# Reading a nanobody interface with a rhodanese-like protein

The starting design is a nanobody modelled against a bacterial rhodanese-like domain-containing protein.

Target sequence: MFVPRKTVGQLVAEAKARIENLTLEQLRAELGRGETQLLDIRDVRERQKLGWIPGSVHVPRGMLEFWLDPTSPYYTGKVDPEKRIVVYCAQGGRSALAADILREMGFPDVAHFEPGFNGWAAAGMPVDRNAPGPSGKSTE

Starting nanobody: QVQLQESGGGLVQAGGSLRLSCAASGNISSIKRTGWYRQAPGKEREFVAGIVEGIRRSADSVKGRFTISRDNAKNTVYLQMNSLKPEDTAVYYCAARYPLQGDYYWGQGTQVTVSS

Predicted structure:
Amino acid sequence: MFVPRKTVGQLVAEAKARIENLTLEQLRAELGRGETQLLDIRDVRERQKLGWIPGSVHVPRGMLEFWLDPTSPYYTGKVDPEKRIVVYCAQGGRSALAADILREMGFPDVAHFEPGFNGWAAAGMPVDRNAPGPSGKSTE
Amino acid sequence: QVQLQESGGGLVQAGGSLRLSCAASGNISSIKRTGWYRQAPGKEREFVAGIVEGIRRSADSVKGRFTISRDNAKNTVYLQMNSLKPEDTAVYYCAARYPLQGDYYWGQGTQVTVSS
Repeated sequence: MFVPRKTVGQLVAEAKARIENLTLEQLRAELGRGETQLLDIRDVRERQKLGWIPGSVHVPRGMLEFWLDPTSPYYTGKVDPEKRIVVYCAQGGRSALAADILREMGFPDVAHFEPGFNGWAAAGMPVDRNAPGPSGKSTE
Repeated sequence: QVQLQESGGGLVQAGGSLRLSCAASGNISSIKRTGWYRQAPGKEREFVAGIVEGIRRSADSVKGRFTISRDNAKNTVYLQMNSLKPEDTAVYYCAARYPLQGDYYWGQGTQVTVSS
């Protein structure tokens, strides 16, 4: 069985040692104080199936660096690279790697939300969703 | 662990200026993030201005009017508030966060009251 020299679990653990790992309570408090840009780096199908954290901006993992770097031809300008950025994914793996690469690139104020969307939803926090197709107006 | 103490608050007329000071008991040069937050009655504490790795930023509501600075030799963070408005009335808190730590250290707060 192939085992990589460094597993994904090791990469995530190393990334977490270099970044800020926010808890649910820390994220809630931070969002309440304003000026935090919360980025959902999950796949679009995860968002469609499960919803997203209210107020978050979708920046898929595969485009993250390219959409955020002002020197990139793909720079969107929708996220201010000098302001607070907090990234999240489903469970804190992808987001740890993402926050670590943004830190390496020199973004000045980056963290990830370690519990991810799954932890947020499991705690009963508000979730935004696409409206499902109507199944009918059904009896009450 | 840093301890923070704000000073310089008070009563001022609209259009006036104040400078808030935040004296730190620990070495402030090792702190990656410092900032000012404010809380008006009945509202949540909100971001006003901050310094992260030498980059200064301000909330949109105070941009152009408030300036944050830090004097490492005096171990002090300042908030220069110009063109004050009644809606700036709040308790102002100094905050600091060490690298890789998620919790802020908060001062006790200083009252700023802007009369019309």

The structures and effects described here come from a structural model, so they are plausible predictions that remain untested. Numbering is sequential along each chain.

The binder's R33 (CDR1) and R57 (CDR2) form salt bridges with target D109, while its R97 (CDR3) pairs with target E20 and E30. Binder V52 and I55 lie against target P108, and binder L100 against target R18 and I19. The target has its own R33, met by the binder's Y37, F47, Y104 and W106.

Each mutant is built on the template, the best design so far.

## R97S/Y104F

What happens when CDR3 takes R97S/Y104F? Predicted binding is far weaker, with no reliable pose. Binder Y104 rested on target R33, and phenylalanine keeps that ring. The likelier cause is the serine, which cannot replace arginine's salt bridges to target E20 and E30.

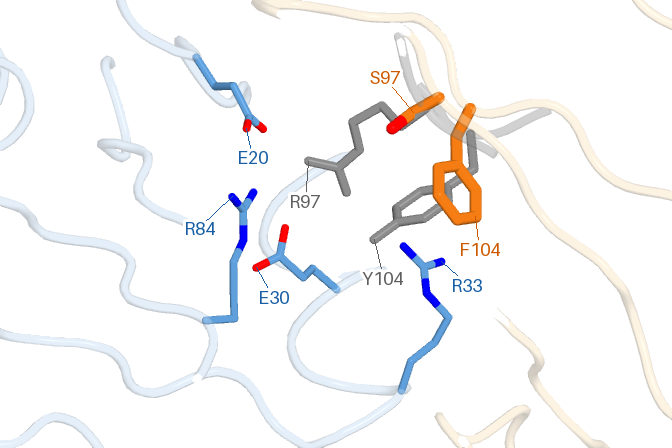
R97S/Y104F on the template's pose, with old side chains gray, new ones orange, and target E20, E30, R33 and R84 blue. The close-ups each come from a single predicted structure, whose polar contacts are dashed; the text follows the consensus of the predictions, so the two can differ.

## E53V/G102Q

How does E53V/G102Q fare? It underperforms badly in silico and cannot be placed with confidence. Binder E53 only grazed target P108, and G102 target L22 and Q26, so the old contacts do not explain the loss.

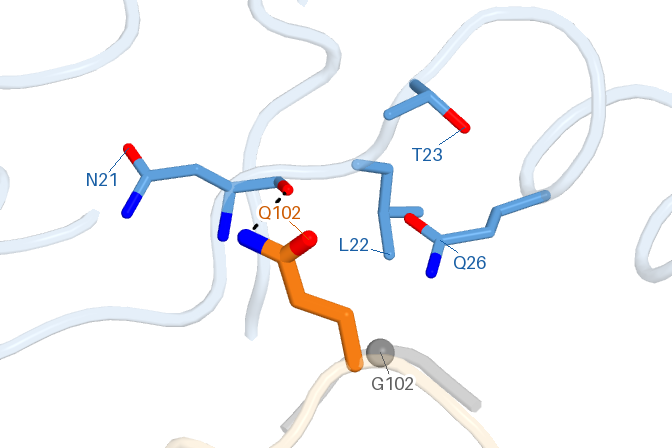
G102Q beside target N21, L22, T23 and Q26.

## R57S/L100G

What if two side chains shrink, as in R57S/L100G? Predicted affinity is higher, and this becomes the template. Binder position 57 trades its bridge to target D109 for contact with K83, while G100 only skims target I19 and E20. Binder Y37 and Y104 gain hydrogen bonds to target E35, which may outweigh the losses.

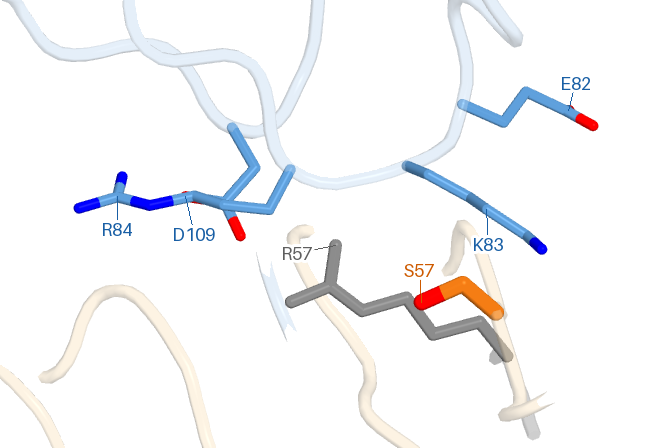
R57S with target E82, K83, R84 and D109.

## I55Y/G100L

Where does I55Y/G100L take the design? It brings a predicted gain and is carried forward. Binder Y55 meets target E82 and P108, as isoleucine did, and the restored L100 again covers target R18 and I19. More buried surface at either site could be responsible, although binder D60 loses a salt bridge to target K83.

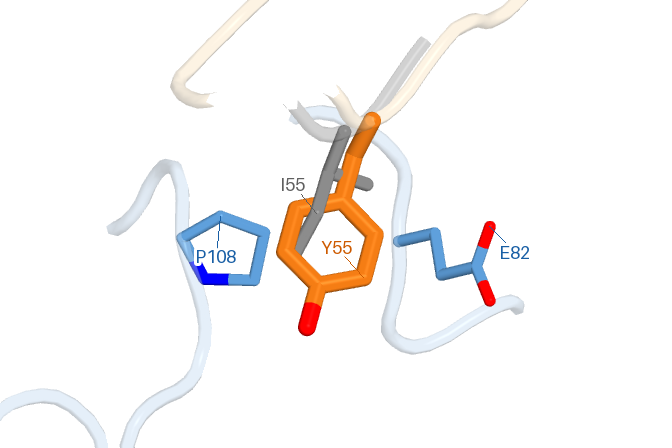
I55Y beside target E82 and P108.

## S57V/Q101Y/D103H

Does S57V/Q101Y/D103H help or hurt? It is expected to hurt greatly, and no dependable pose emerges. Binder S57 touched target K83, Q101 brushed target E20, and D103 hydrogen-bonded to target Q26. Disturbing that bond is one possible cause.

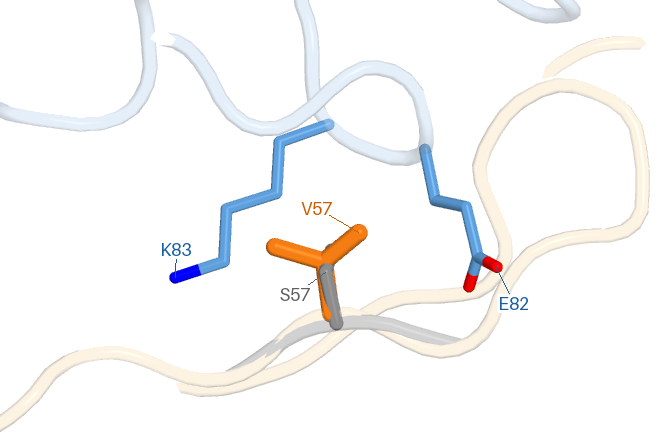
S57V on the template's pose, near target E82 and K83.

## R33N/Y55N

What do the binder's two new asparagines do in R33N/Y55N? They produce a large predicted loss and an uncertain pose. Short, neutral asparagine can neither form a salt bridge with target D109 nor offer a ring to E82 and P108, so either mutation may matter.

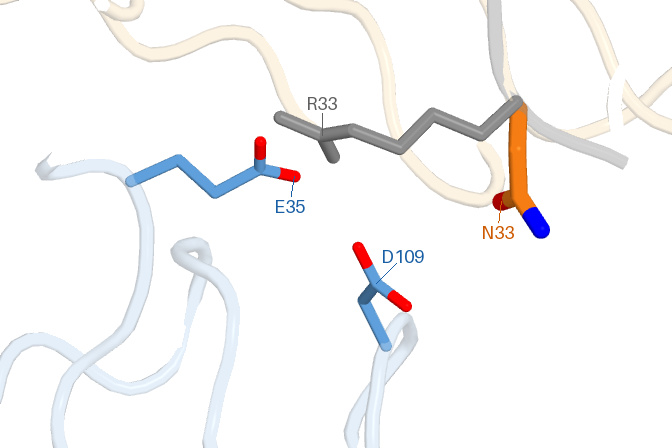
R33N on the template's pose, near target E35 and D109.

## R33K/S57M

And R33K/S57M, which keeps the binder's charge? Predicted affinity is much lower, without a convincing pose. Lysine may miss arginine's geometry at target D109, or methionine may fit poorly where serine met target K83.

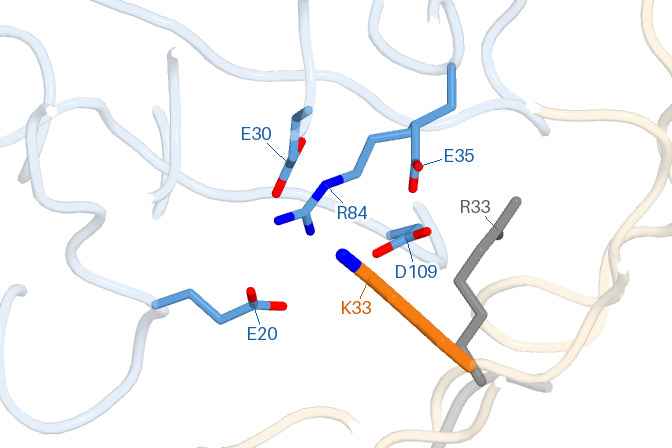
R33K on the template's pose, with target E20, E30, E35, R84 and D109.

## R33H/Y55L

How does R33H/Y55L compare? This mutant heavily underperforms in silico and finds no settled position. Histidine is short and mostly neutral, probably a poor partner for target D109, while leucine replaces the ring against target E82 and P108.

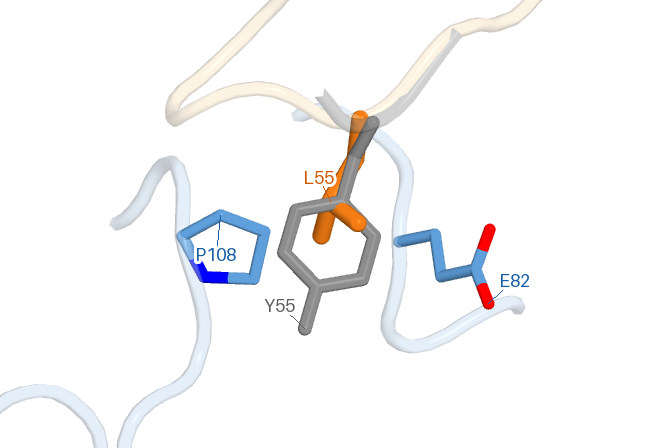
Y55L on the template's pose, near target E82 and P108.

## S57N/G102P

What comes of S57N/G102P? Predicted binding is about the same, so the template stays. Binder N57 still touches target K83, P102 settles against target L22 and Q26, and binder R33 adds a bridge to target E20. Extra contacts need not mean a better design.

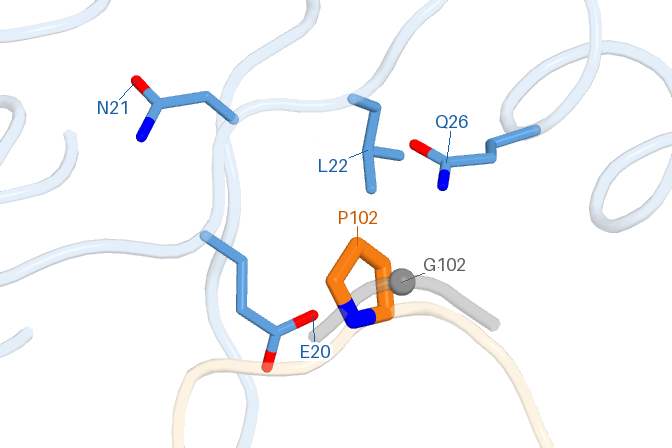
G102P with target E20, N21, L22 and Q26.

## R56M/S58W/D103Q

Which way does R56M/S58W/D103Q go? The predicted loss is large and the pose unreliable. Binder R56 had no lasting contact, and S58 scarcely reached target K83. Tryptophan's bulk might distort CDR2, or glutamine might upset the hydrogen bond from D103 to target Q26.

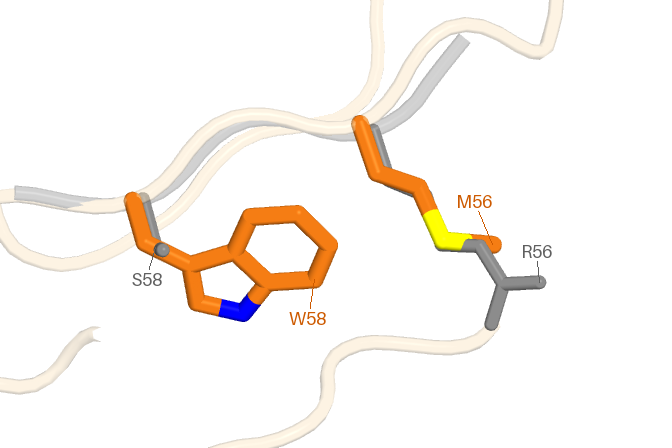
S58W and R56M on the template's pose.

## Y55K/R97M

What if Y55K/R97M moves a positive charge between loops? Predicted binding is much weaker, with no trustworthy placement. Methionine cannot keep the bridges that binder R97 now makes to target E20 and D109. As with R97S, lost charge is a plausible cause, though the ring against target P108 also goes.

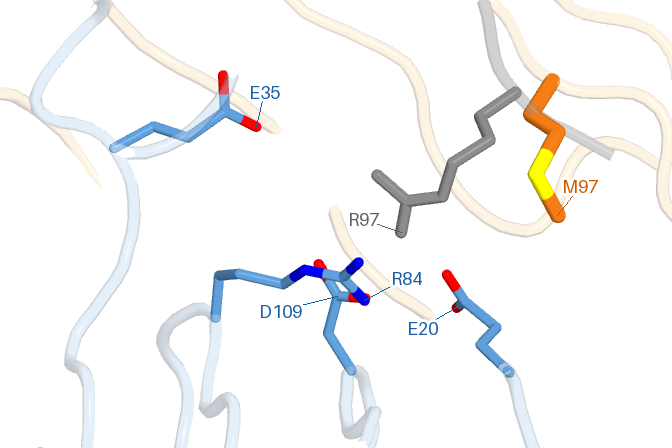
R97M on the template's pose, with target E20, E35, R84 and D109.

## Q101K/G102P

How does CDR3 take Q101K/G102P? Predicted affinity is essentially unchanged, and neither mutation is kept. Despite its opposite charge, binder K101 only brushes target E20, as glutamine did. P102 again meets target L22 and Q26, and binder Y104 adds a hydrogen bond to target R33.

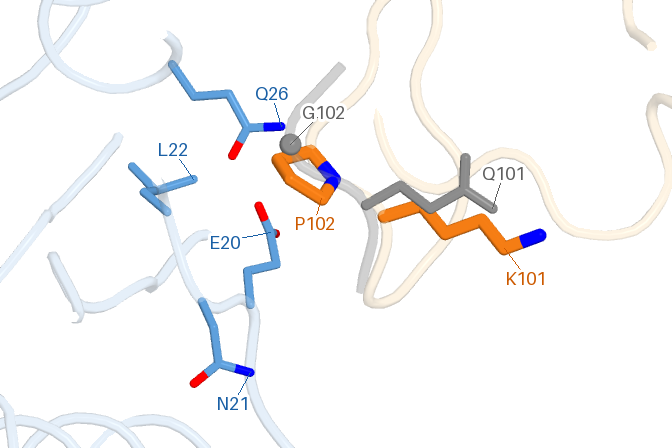
G102P and Q101K with target E20, N21, L22 and Q26.

## R33Y/Y55S/R56H

What follows from R33Y/Y55S/R56H? It is expected to hurt severely, leaving the pose unresolved. Tyrosine has no charge for target D109, and serine offers E82 and P108 little surface. Every replacement of binder R33 has fared poorly, but always alongside other mutations.

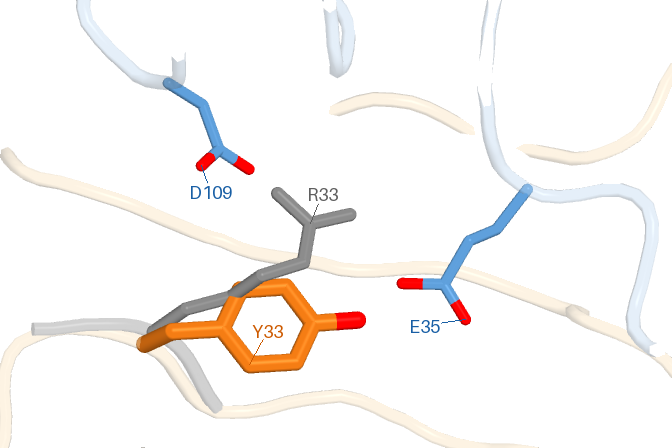
R33Y on the template's pose, near target E35 and D109.

## G102P/Y104N

What about G102P/Y104N? Predicted affinity is far lower, and the pose is doubtful. Binder Y104 lay on target R33 and hydrogen-bonded to target E35. Proline was tolerated earlier, so suspicion falls on asparagine in this particular combination.

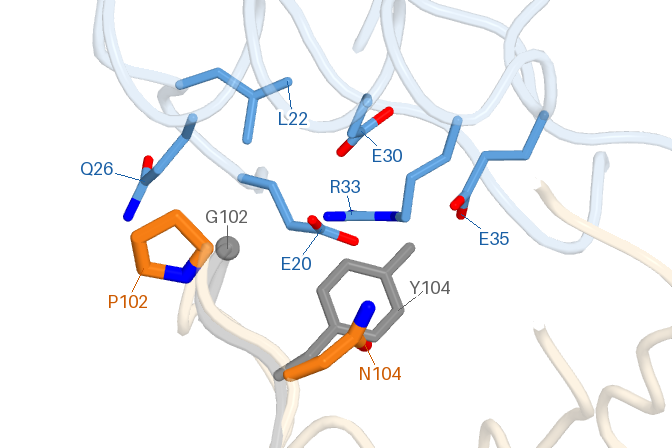
G102P/Y104N on the template's pose, with target E20, L22, Q26, E30, R33 and E35.

## Y55R/G102L/Y104R

Where does Y55R/G102L/Y104R land? It underperforms by a wide margin in silico, with no clear pose. Binder R104 might be repelled by target R33, L102 might crowd target L22 and Q26, and R55 lacks the ring that met target P108.

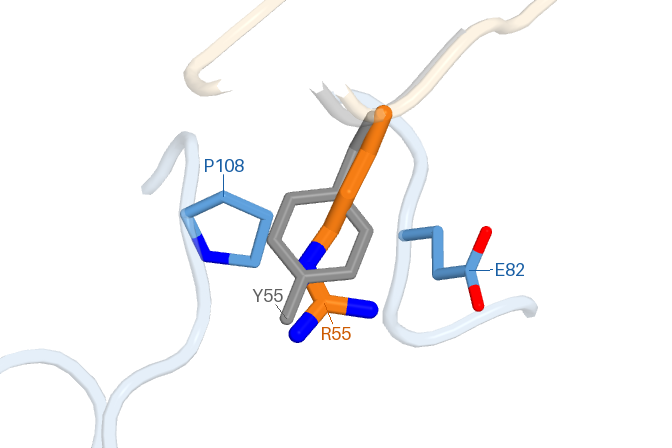
Y55R on the template's pose, near target E82 and P108.

## T34R/S57R/Y104N

What does T34R/S57R/Y104N do? It outperforms the template in silico and replaces it. The restored binder R57 bridges to target D109 while touching K83, and binder R33 adds a bridge to target E20. Binder R34 makes no steady contact, and N104 hardly reaches target R33. The salt bridges plausibly drive the gain, but no mutation is isolated. Evidently Y104 is dispensable in this setting.

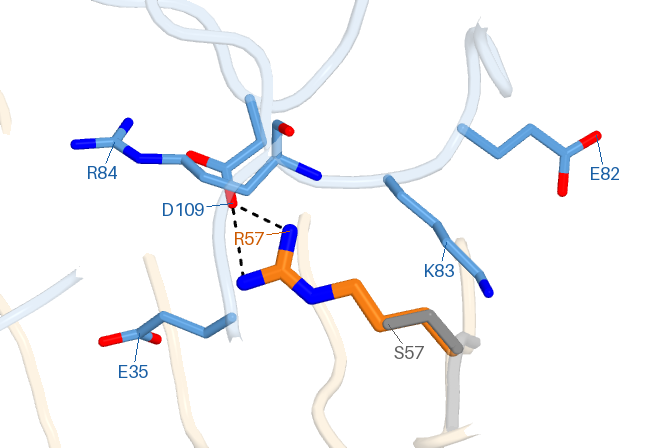
S57R with target E35, E82, K83, R84 and D109.

## E53D/G102P

How does this template respond to E53D/G102P? Predicted binding holds level, and the template stands. Binder position 53 loses its faint contact with target P108, P102 rests on target L22 and Q26, and binder R97 gains a bridge to target E35, all without net benefit.

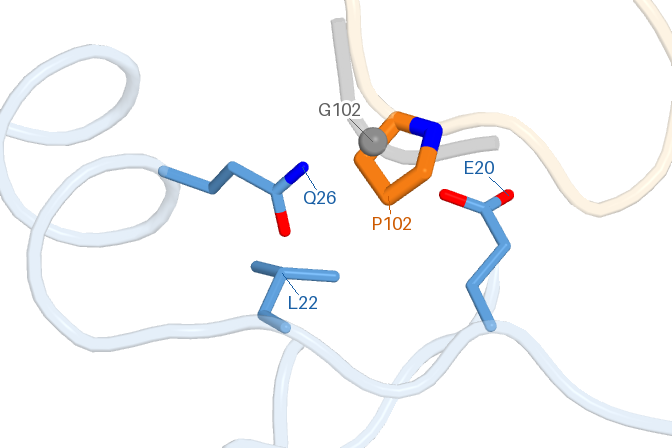
G102P beside target E20, L22 and Q26.

## The resulting design and the target's preferences

The best design overall: QVQLQESGGGLVQAGGSLRLSCAASGNISSIKRRGWYRQAPGKEREFVAGIVEGYRRSADSVKGRFTISRDNAKNTVYLQMNSLKPEDTAVYYCAARYPLQGDNYWGQGTQVTVSS

It differs from the start by T34R/I55Y/Y104N, since R57 and L100 both return. Its predicted binding is far stronger, and its interface is modelled with confidence.

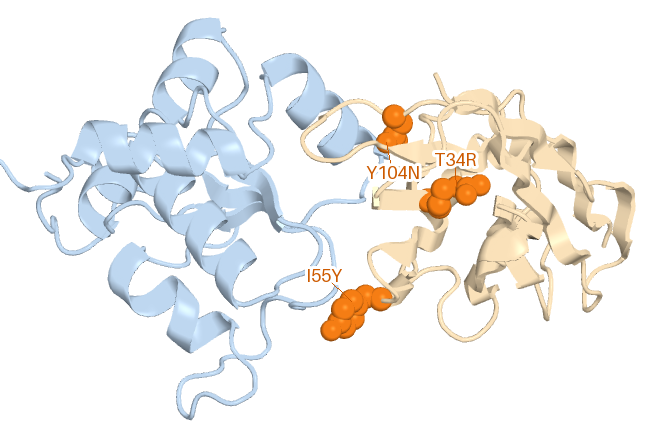
The final complex, with the target pale blue, the binder pale orange and side chains that differ from the start as orange spheres.

The predictions favor arginines facing the target's acidic residues: binder R33 at E20 and D109, R97 at E20 and E30, and R57 at D109. Position 57 is the most forgiving of these, also accepting serine or asparagine.

Around them, the favored binder sets V52 and aromatic Y55 against target P108, hydrophobic L100 against target R18 and I19, and D103 in a hydrogen bond with target Q26. Its framework contributes too: Y37, F47 and W106 gather around target R33 and E35, and D60 pairs with target K83.

Proline at binder position 102 adds contact without a predicted gain, and asparagine at 104 depends on context. The predictions argue against replacing binder R33, Y55, R97 or D103, with the caution that none was mutated alone.